# Shaping a nanobody against a Nocardia DUF4351 domain-containing protein

Target, the DUF4351 domain-containing protein: MNFSAEVCPFEEADEYRAEGHAQGRIIQAAQNVLTVLTSRRLELSAQQREQLAACTDLDQLEAWLLQAVTATSADELFG

Starting nanobody, numbered sequentially along its chain: QVQLVESGGGLVQAGGSLKVSCAASGRTFQPQSMAWFRQAPGKEREFVSGIEGDQEDEYADSVKGRFTISRDNTKNTVSLQMDSLKPEDTAVYYCAANFVGGDDVGDEEVFLYWGQGTQVTVSS

A model of the two together, with the target as the first chain:
């Protein structure tokens, strides 16, 4: 781990690690939605890609992932 | 919340060199794959170079031998050294990232996160 704990060892390191873990989950979830849509050859518009990339709501991302499995177009997810 | 910021673009004479760089900001994990694409006026965006993991690099045929991609994991940056530049290399250069990996870095559809681009202009 590259992060040093010399300045504020426990609380700052734990908070930083927790924030990084949450960001990683969001990023991974959004990427998974794209991967499923792409593997099914469903095209996303530039606006839809922006909507997906900007989302920070894991529940929404999970719902989109489930929809991506059965959707016939990206519009069914995004609108 | 991922932001990719390109830098290093500019104006250079044919035969010259430029280095463009891309940094990921925020408290993100290191992307598994990073790639450079470019778009010239009136043309579709095209793959230039990509790197998967630490050392698996790819290049479009048109830039092989002239461009070198590299990655600095301590700064979460990827750079593209562009040598022997030609006027046809004139384009906006975009950085893209895929945090999961395992896909073809030459396929722009697999990248969800993109920078705003940096202009490279090569005069004759």
């Amino acid at each position: 781990m590259n992060f040093s704990a010399e300045v504020c060892p426990f609380e700052e390191a734990d908070e930083y690690r927790a924030e990084g873990h949450a960001q990683g989950r969001i990023i991974q979830a959004a990427q998974n939605v794209l991967t499923v849509l792409t593997s099914r050859r469903l095209e996303l518009s530039a606006q839809q890609r922006e909507q997906l990339a900007a989302c920070t709501d894991l529940d929404q991302l999970e719902a989109w992932l489930l929809q991506a499995v059965t959707a016939t177009s990206a519009d069914e997810l995004f609108g | 919340q991922v932001q990719l910021v390109e830098s290093g673009g500019g104006l250079v004479q044919a035969g010259g060199s430029l280095k463009v760089s891309c940094a990921a900001s925020g408290r993100t994990f290191q992307p598994q794959s990073m790639a450079w694409f470019r778009q010239a006026p009136g043309k579709e965006r095209e793959f230039v170079s990509g790197i998967e993991g630490d050392q698996e690099d790819e290049y479009a045929d048109s830039v092989k031998g002239r461009f070198t991609i590299s990655r600095d994991n301590t700064k979460n940056t990827v750079s593209l050294q562009m040598d022997s530049l030609k006027p046809e290399d004139t384009a906006v250069y975009y950085c893209a990232a895929n945090f999961v990996g395992g896909d073809d870095v030459g396929d722009e559809e697999v990248f969800l996160y993109w920078g705003q681009g940096t202009q490279v202009t090569v005069s004759s």

Every structure here, and every gain, loss or tie, is a computed estimate rather than a measurement.

## CDR3 and CDR1 along the target helices

What does Val100Gln do in CDR3, where the starting valine rests against target Gln31?

Result: The variant ranks about level with the starting design, which remains the template, the best design so far. Gln100 keeps that contact and hydrogen-bonds to target Asn32 and Thr35. Losses elsewhere, including binder Val110's backbone hydrogen bond to target Gln31, may offset the gain.

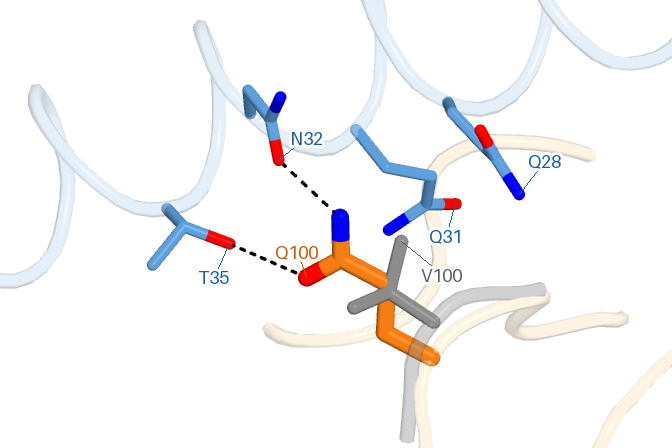
Val100Gln, with the old side chain gray, the new one orange, and target Gln28, Gln31, Asn32 and Thr35 blue. Here and below, any dashes link polar atoms that lie close in one sampled model; a bond that most other predictions lack is treated as absent in the text.

In CDR1, Arg27 lies against target Tyr16, forms a salt bridge with Glu19 and makes a backbone hydrogen bond to Gln23. How does Arg27Asn fare?

Result: The ranking is essentially unchanged. Asn27 only grazes target Gln23 and Ile27, suggesting that the arginine's contacts contribute little in this template.

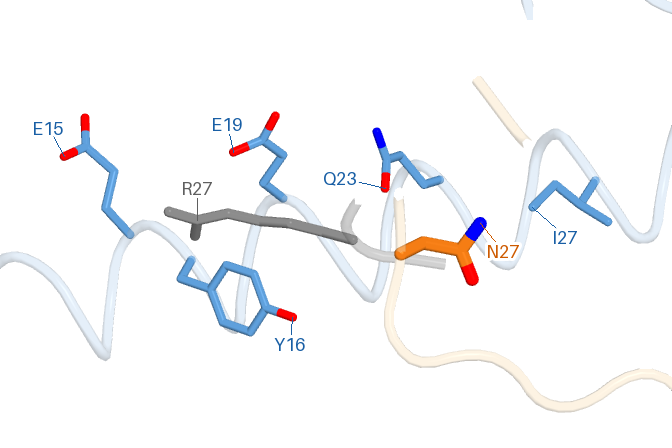
Arg27Asn beside target Tyr16, Glu19, Gln23 and Ile27.

What about Phe111Pro, at a CDR3 residue whose backbone hydrogen-bonds to target Arg49?

Result: This variant ranks lower, and its position on the target is uncertain. Proline restricts the backbone and lacks an amide hydrogen, so it may distort the loop.

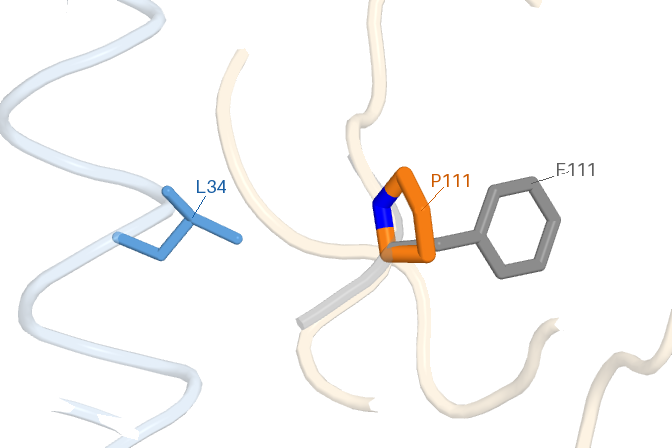
Phe111Pro overlaid on the template's pose, near target Leu34.

Binder Thr28 touches target Ile27, while Gly53 in CDR2 has no steady contact. Binder Glu109 makes a backbone hydrogen bond to target Arg49 but sits near the target's like-charged Glu43. What follows from combining Thr28Tyr, Gly53Ser and Glu109Gly?

Result: The variant roughly ties with the template and is not kept. With no reliable model of the complex, contacts cannot explain the tie.

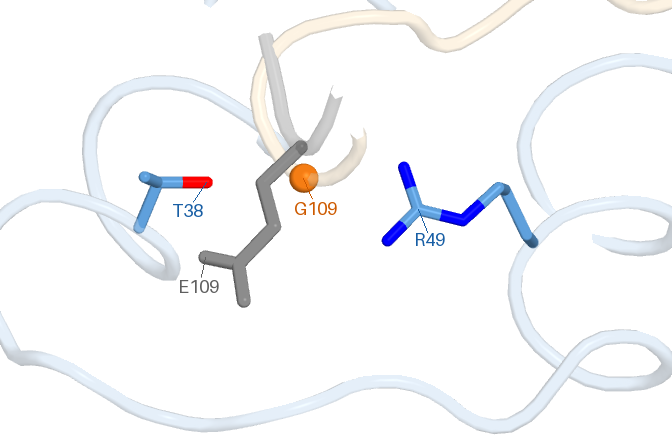
Glu109Gly with target Thr38 and Arg49.

How do Arg27Asn, Thr28Val and Leu112Val work together? The two CDR1 residues contact target Tyr16, Glu19, Gln23 and Ile27, while CDR3's Leu112 nestles among target Ala30, Gln31, Leu34, Leu52 and Ala53.

Result: A weaker binder is expected, with no dependable placement. Arg27Asn was neutral alone, so suspicion falls on the valines, though their effects cannot be separated.

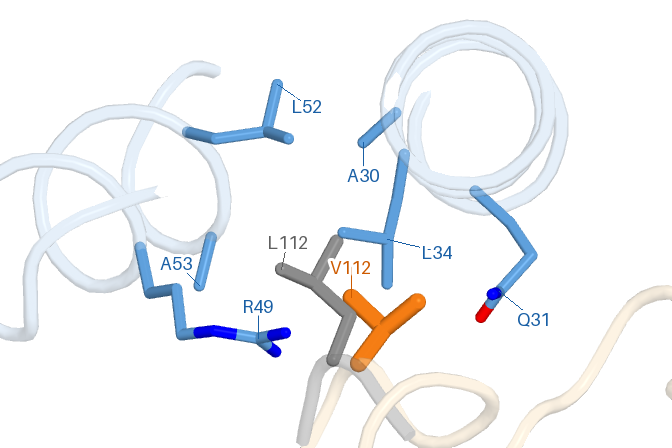
Leu112Val overlaid on the template's pose, among target Ala30, Gln31, Leu34, Leu52 and Ala53.

What happens when Val100Gly removes the binder side chain that leans on target Gln31?

Result: The rank hardly moves. Gly100 just brushes target Gln28 and Gln31, while binder Phe99 gains a backbone hydrogen bond to the latter. Since valine, glutamine and glycine perform alike, this side chain probably matters little.

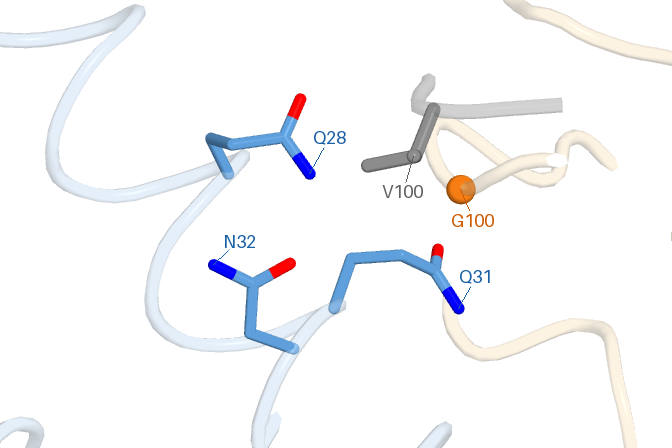
Val100Gly near target Gln28, Gln31 and Asn32.

Binder Asn98 touches target Gln31, and the backbones of binder Glu109 and Phe111 bond to target Arg49. Where do Asn98Arg, Glu109Gly and Phe111Tyr leave the design?

Result: It ranks about where it did, so the template stands. Arg98 makes only glancing contact with target Gln31. Both bonds to target Arg49 survive, plausibly because they do not rely on the side chains.

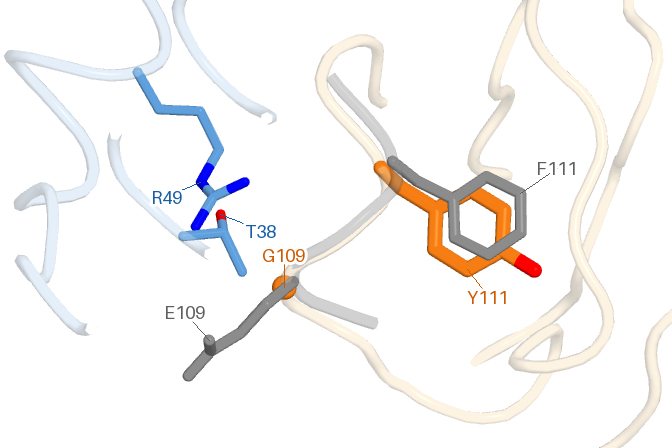
Glu109Gly and Phe111Tyr with target Thr38 and Arg49.

## The end of CDR3, near target Ala53

What is the effect of Leu112Asn, which replaces the leucine lying among target Ala30, Gln31, Leu34, Leu52 and Ala53?

Result: The design ranks lower and cannot be placed with confidence. Asparagine is close to leucine in size, but its polar amide is probably a poor match for this largely hydrophobic patch.

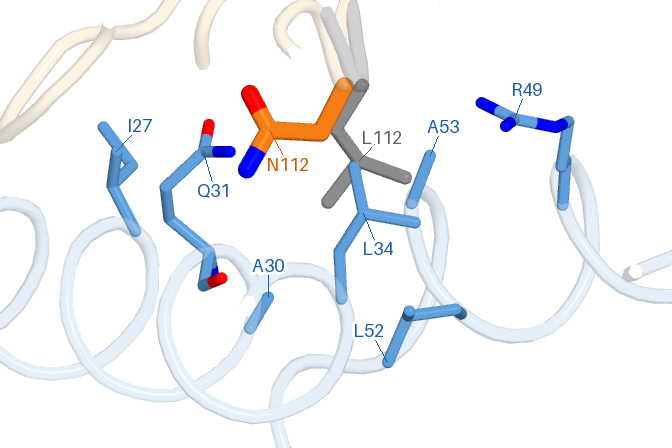
Leu112Asn overlaid on the template's pose, with target Ala30, Gln31, Leu34, Leu52 and Ala53.

And Leu112Ile, which offers the same patch an isomer of leucine?

Result: It too is expected to be a weaker binder, with an unresolved binding geometry. Hydrophobicity alone seems insufficient. Isoleucine, like valine, branches next to the backbone and may not fit where leucine does.

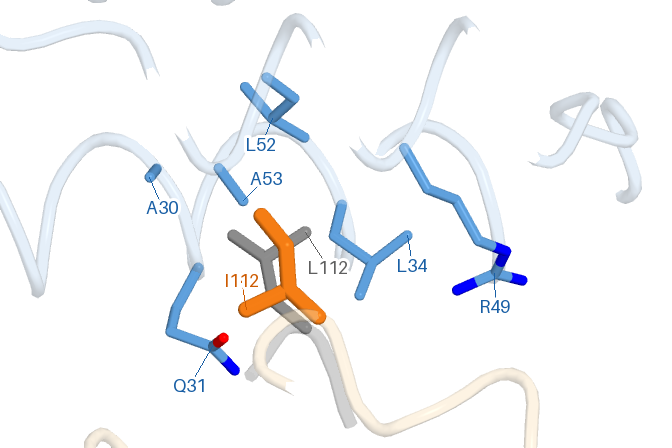
Leu112Ile among target Ala30, Gln31, Leu34, Leu52 and Ala53.

Next door, binder Tyr113 rests on target Ile27 and Ala53. How does Tyr113Lys compare?

Result: It ranks far higher and becomes the template. Lys113 keeps both contacts and adds a hydrogen bond to the backbone of target Ala53. Binder Phe99 gains packing and a backbone hydrogen bond with target Gln31, although binder Arg27 loses its salt bridge. Lysine's flexible hydrocarbon stem probably preserves the packing while letting its amine reach a backbone carbonyl.

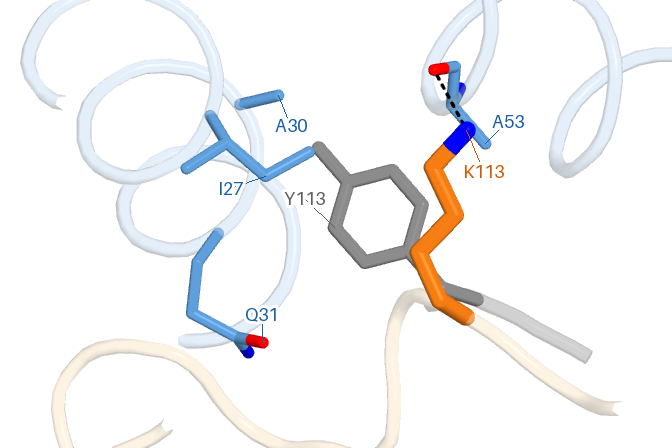
Tyr113Lys with target Ile27, Ala30, Gln31 and Ala53.

## The loops facing target Tyr16 to Thr35

Binder Phe99 now lies across target Ile27 and Gln31, its backbone bonded to the latter. What does Phe99Val change?

Result: The variant ranks far lower, and no trustworthy pose emerges. Valine is probably too short to cover the surface that the ring spans.

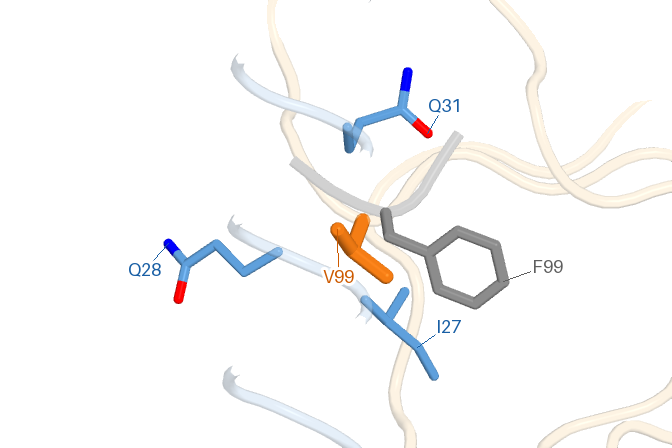
Phe99Val beside target Ile27, Gln28 and Gln31.

What comes of Thr28Phe, Phe99Tyr and Phe111Tyr together? In the template, Thr28 no longer has a steady contact, Phe99 covers target Ile27 and Gln31, and Phe111 only skims target Leu34 and Arg49.

Result: This is expected to be a stronger binder, and all three substitutions join Lys113 in the template. Phe28 settles against target Tyr16, Arg17 and His21, while the two tyrosines repeat their predecessors' contacts. Binder Arg27 regains its salt bridge to target Glu19 and bonds to the backbone of target Tyr16. The added CDR1 packing is a plausible cause, but no variant isolates it.

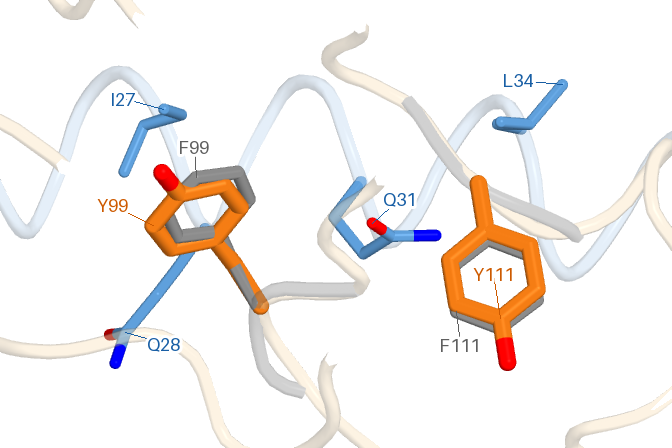
Phe99Tyr and Phe111Tyr with target Ile27, Gln28, Gln31 and Leu34.

How does the binder respond to Phe28Met, Tyr99Gln and Leu112Asn? These replace the ring on target Tyr16, Arg17 and His21, the ring on target Ile27 and Gln31, and the leucine in the hydrophobic patch.

Result: It ranks far below the template, with no clear docking arrangement. Leu112Asn was already unfavorable alone, and losing two aromatic rings may add to the cost.

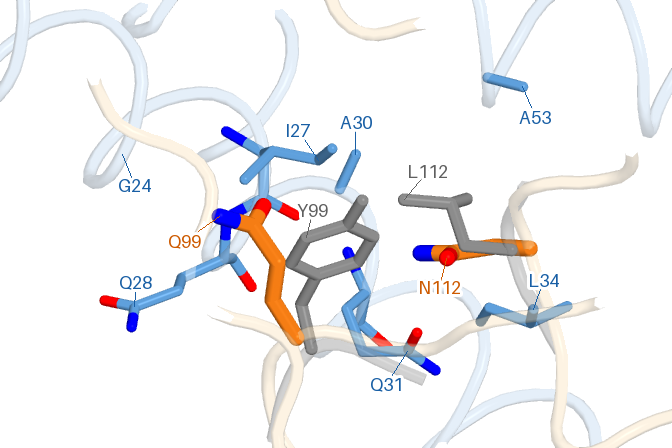
Leu112Asn and Tyr99Gln overlaid on the template's pose, with target Ile27, Ala30, Gln31, Leu34 and Ala53.

Binder Arg27 engages target Tyr16 and Glu19, binder Phe28 meets target Tyr16, Arg17 and His21, and binder Asn98 touches target Gln31. What do Arg27Lys, Phe28Trp and Asn98Phe bring?

Result: A much weaker binder is predicted. The complex is too uncertain for contacts to explain why, though the bulkier rings may be hard to accommodate.

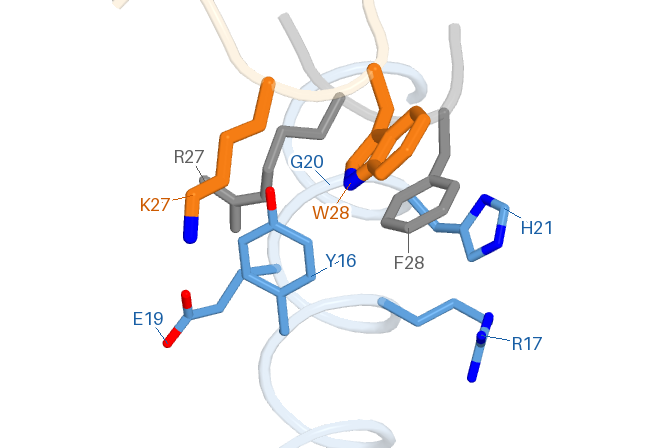
Phe28Trp and Arg27Lys overlaid on the template's pose, near target Tyr16, Arg17, Glu19 and His21.

What about Gln32Leu, Asn98Arg and Asp103Tyr? On the binder, Gln32 has no consistent partner, Asn98 rests on target Gln31, and Asp103 hydrogen-bonds to target Thr35.

Result: The combination ranks lower. Leu32 still has no steady contact, Arg98 scarcely reaches target Gln31, and Tyr103 trades the hydrogen bond for packing on target Thr35. Binder Phe28 also loses touch with target Tyr16 and Arg17. These losses may outweigh the new contacts, such as binder Val110 against target Thr38.

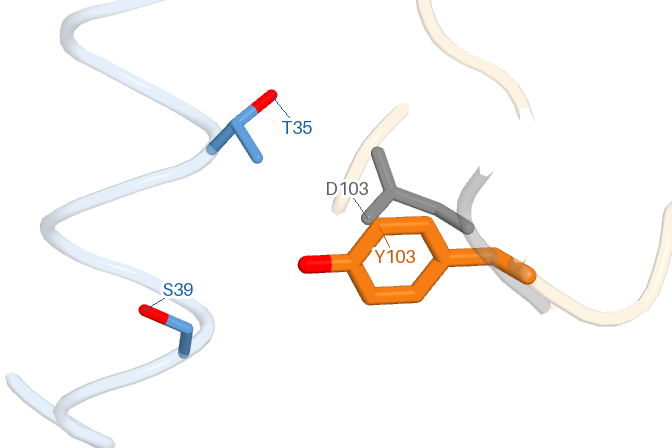
Asp103Tyr beside target Thr35 and Ser39.

How does Asn98Leu fare alone, replacing the binder amide that sits against target Gln31?

Result: It ranks far lower and lacks a reliable pose. Arginine was tolerated here in one combination, whereas both variants with a hydrophobic replacement fell sharply, so the position may need polarity.

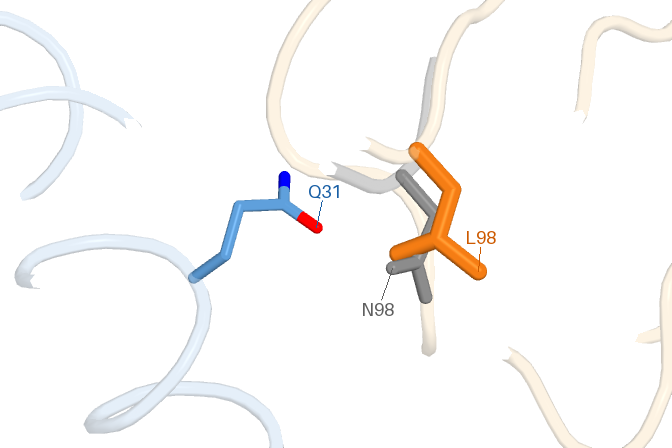
Asn98Leu next to target Gln31.

## The whole interface

The best design carries Thr28Phe, Phe99Tyr, Phe111Tyr and Tyr113Lys. It ranks far higher than the start, and its interface is confidently predicted.

Final sequence: QVQLVESGGGLVQAGGSLKVSCAASGRFFQPQSMAWFRQAPGKEREFVSGIEGDQEDEYADSVKGRFTISRDNTKNTVSLQMDSLKPEDTAVYYCAANYVGGDDVGDEEVYLKWGQGTQVTVSS

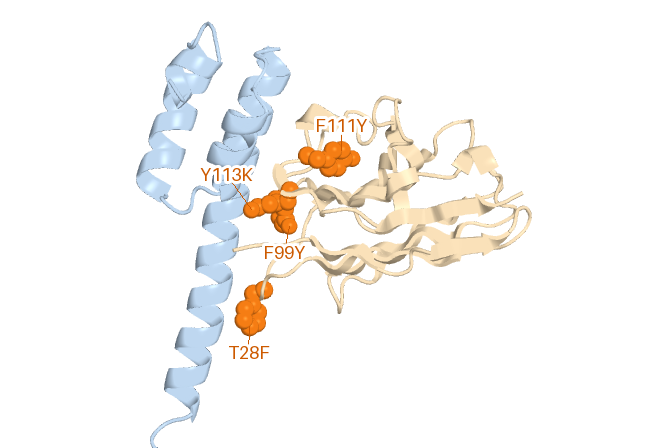
The final complex, with the target pale blue, the binder pale orange and side chains that differ from the start as orange spheres.

The predictions favor a binder whose CDR3 covers the target around Ile27, Gln31 and Ala53. The clearest preferences are leucine at binder position 112 for the hydrophobic patch, lysine at 113 to pack and reach the target backbone, an aromatic ring at 99, and a polar residue such as asparagine at 98. Phenylalanine at 28 and aspartate at 103 also look useful, though the evidence comes only from combined substitutions. Positions 27 and 100 appear more forgiving, at least in the starting design.

The same predictions argue against proline at 111, polar or beta-branched residues at 112, shrinking the ring at 99 to valine, and hydrophobic side chains at 98.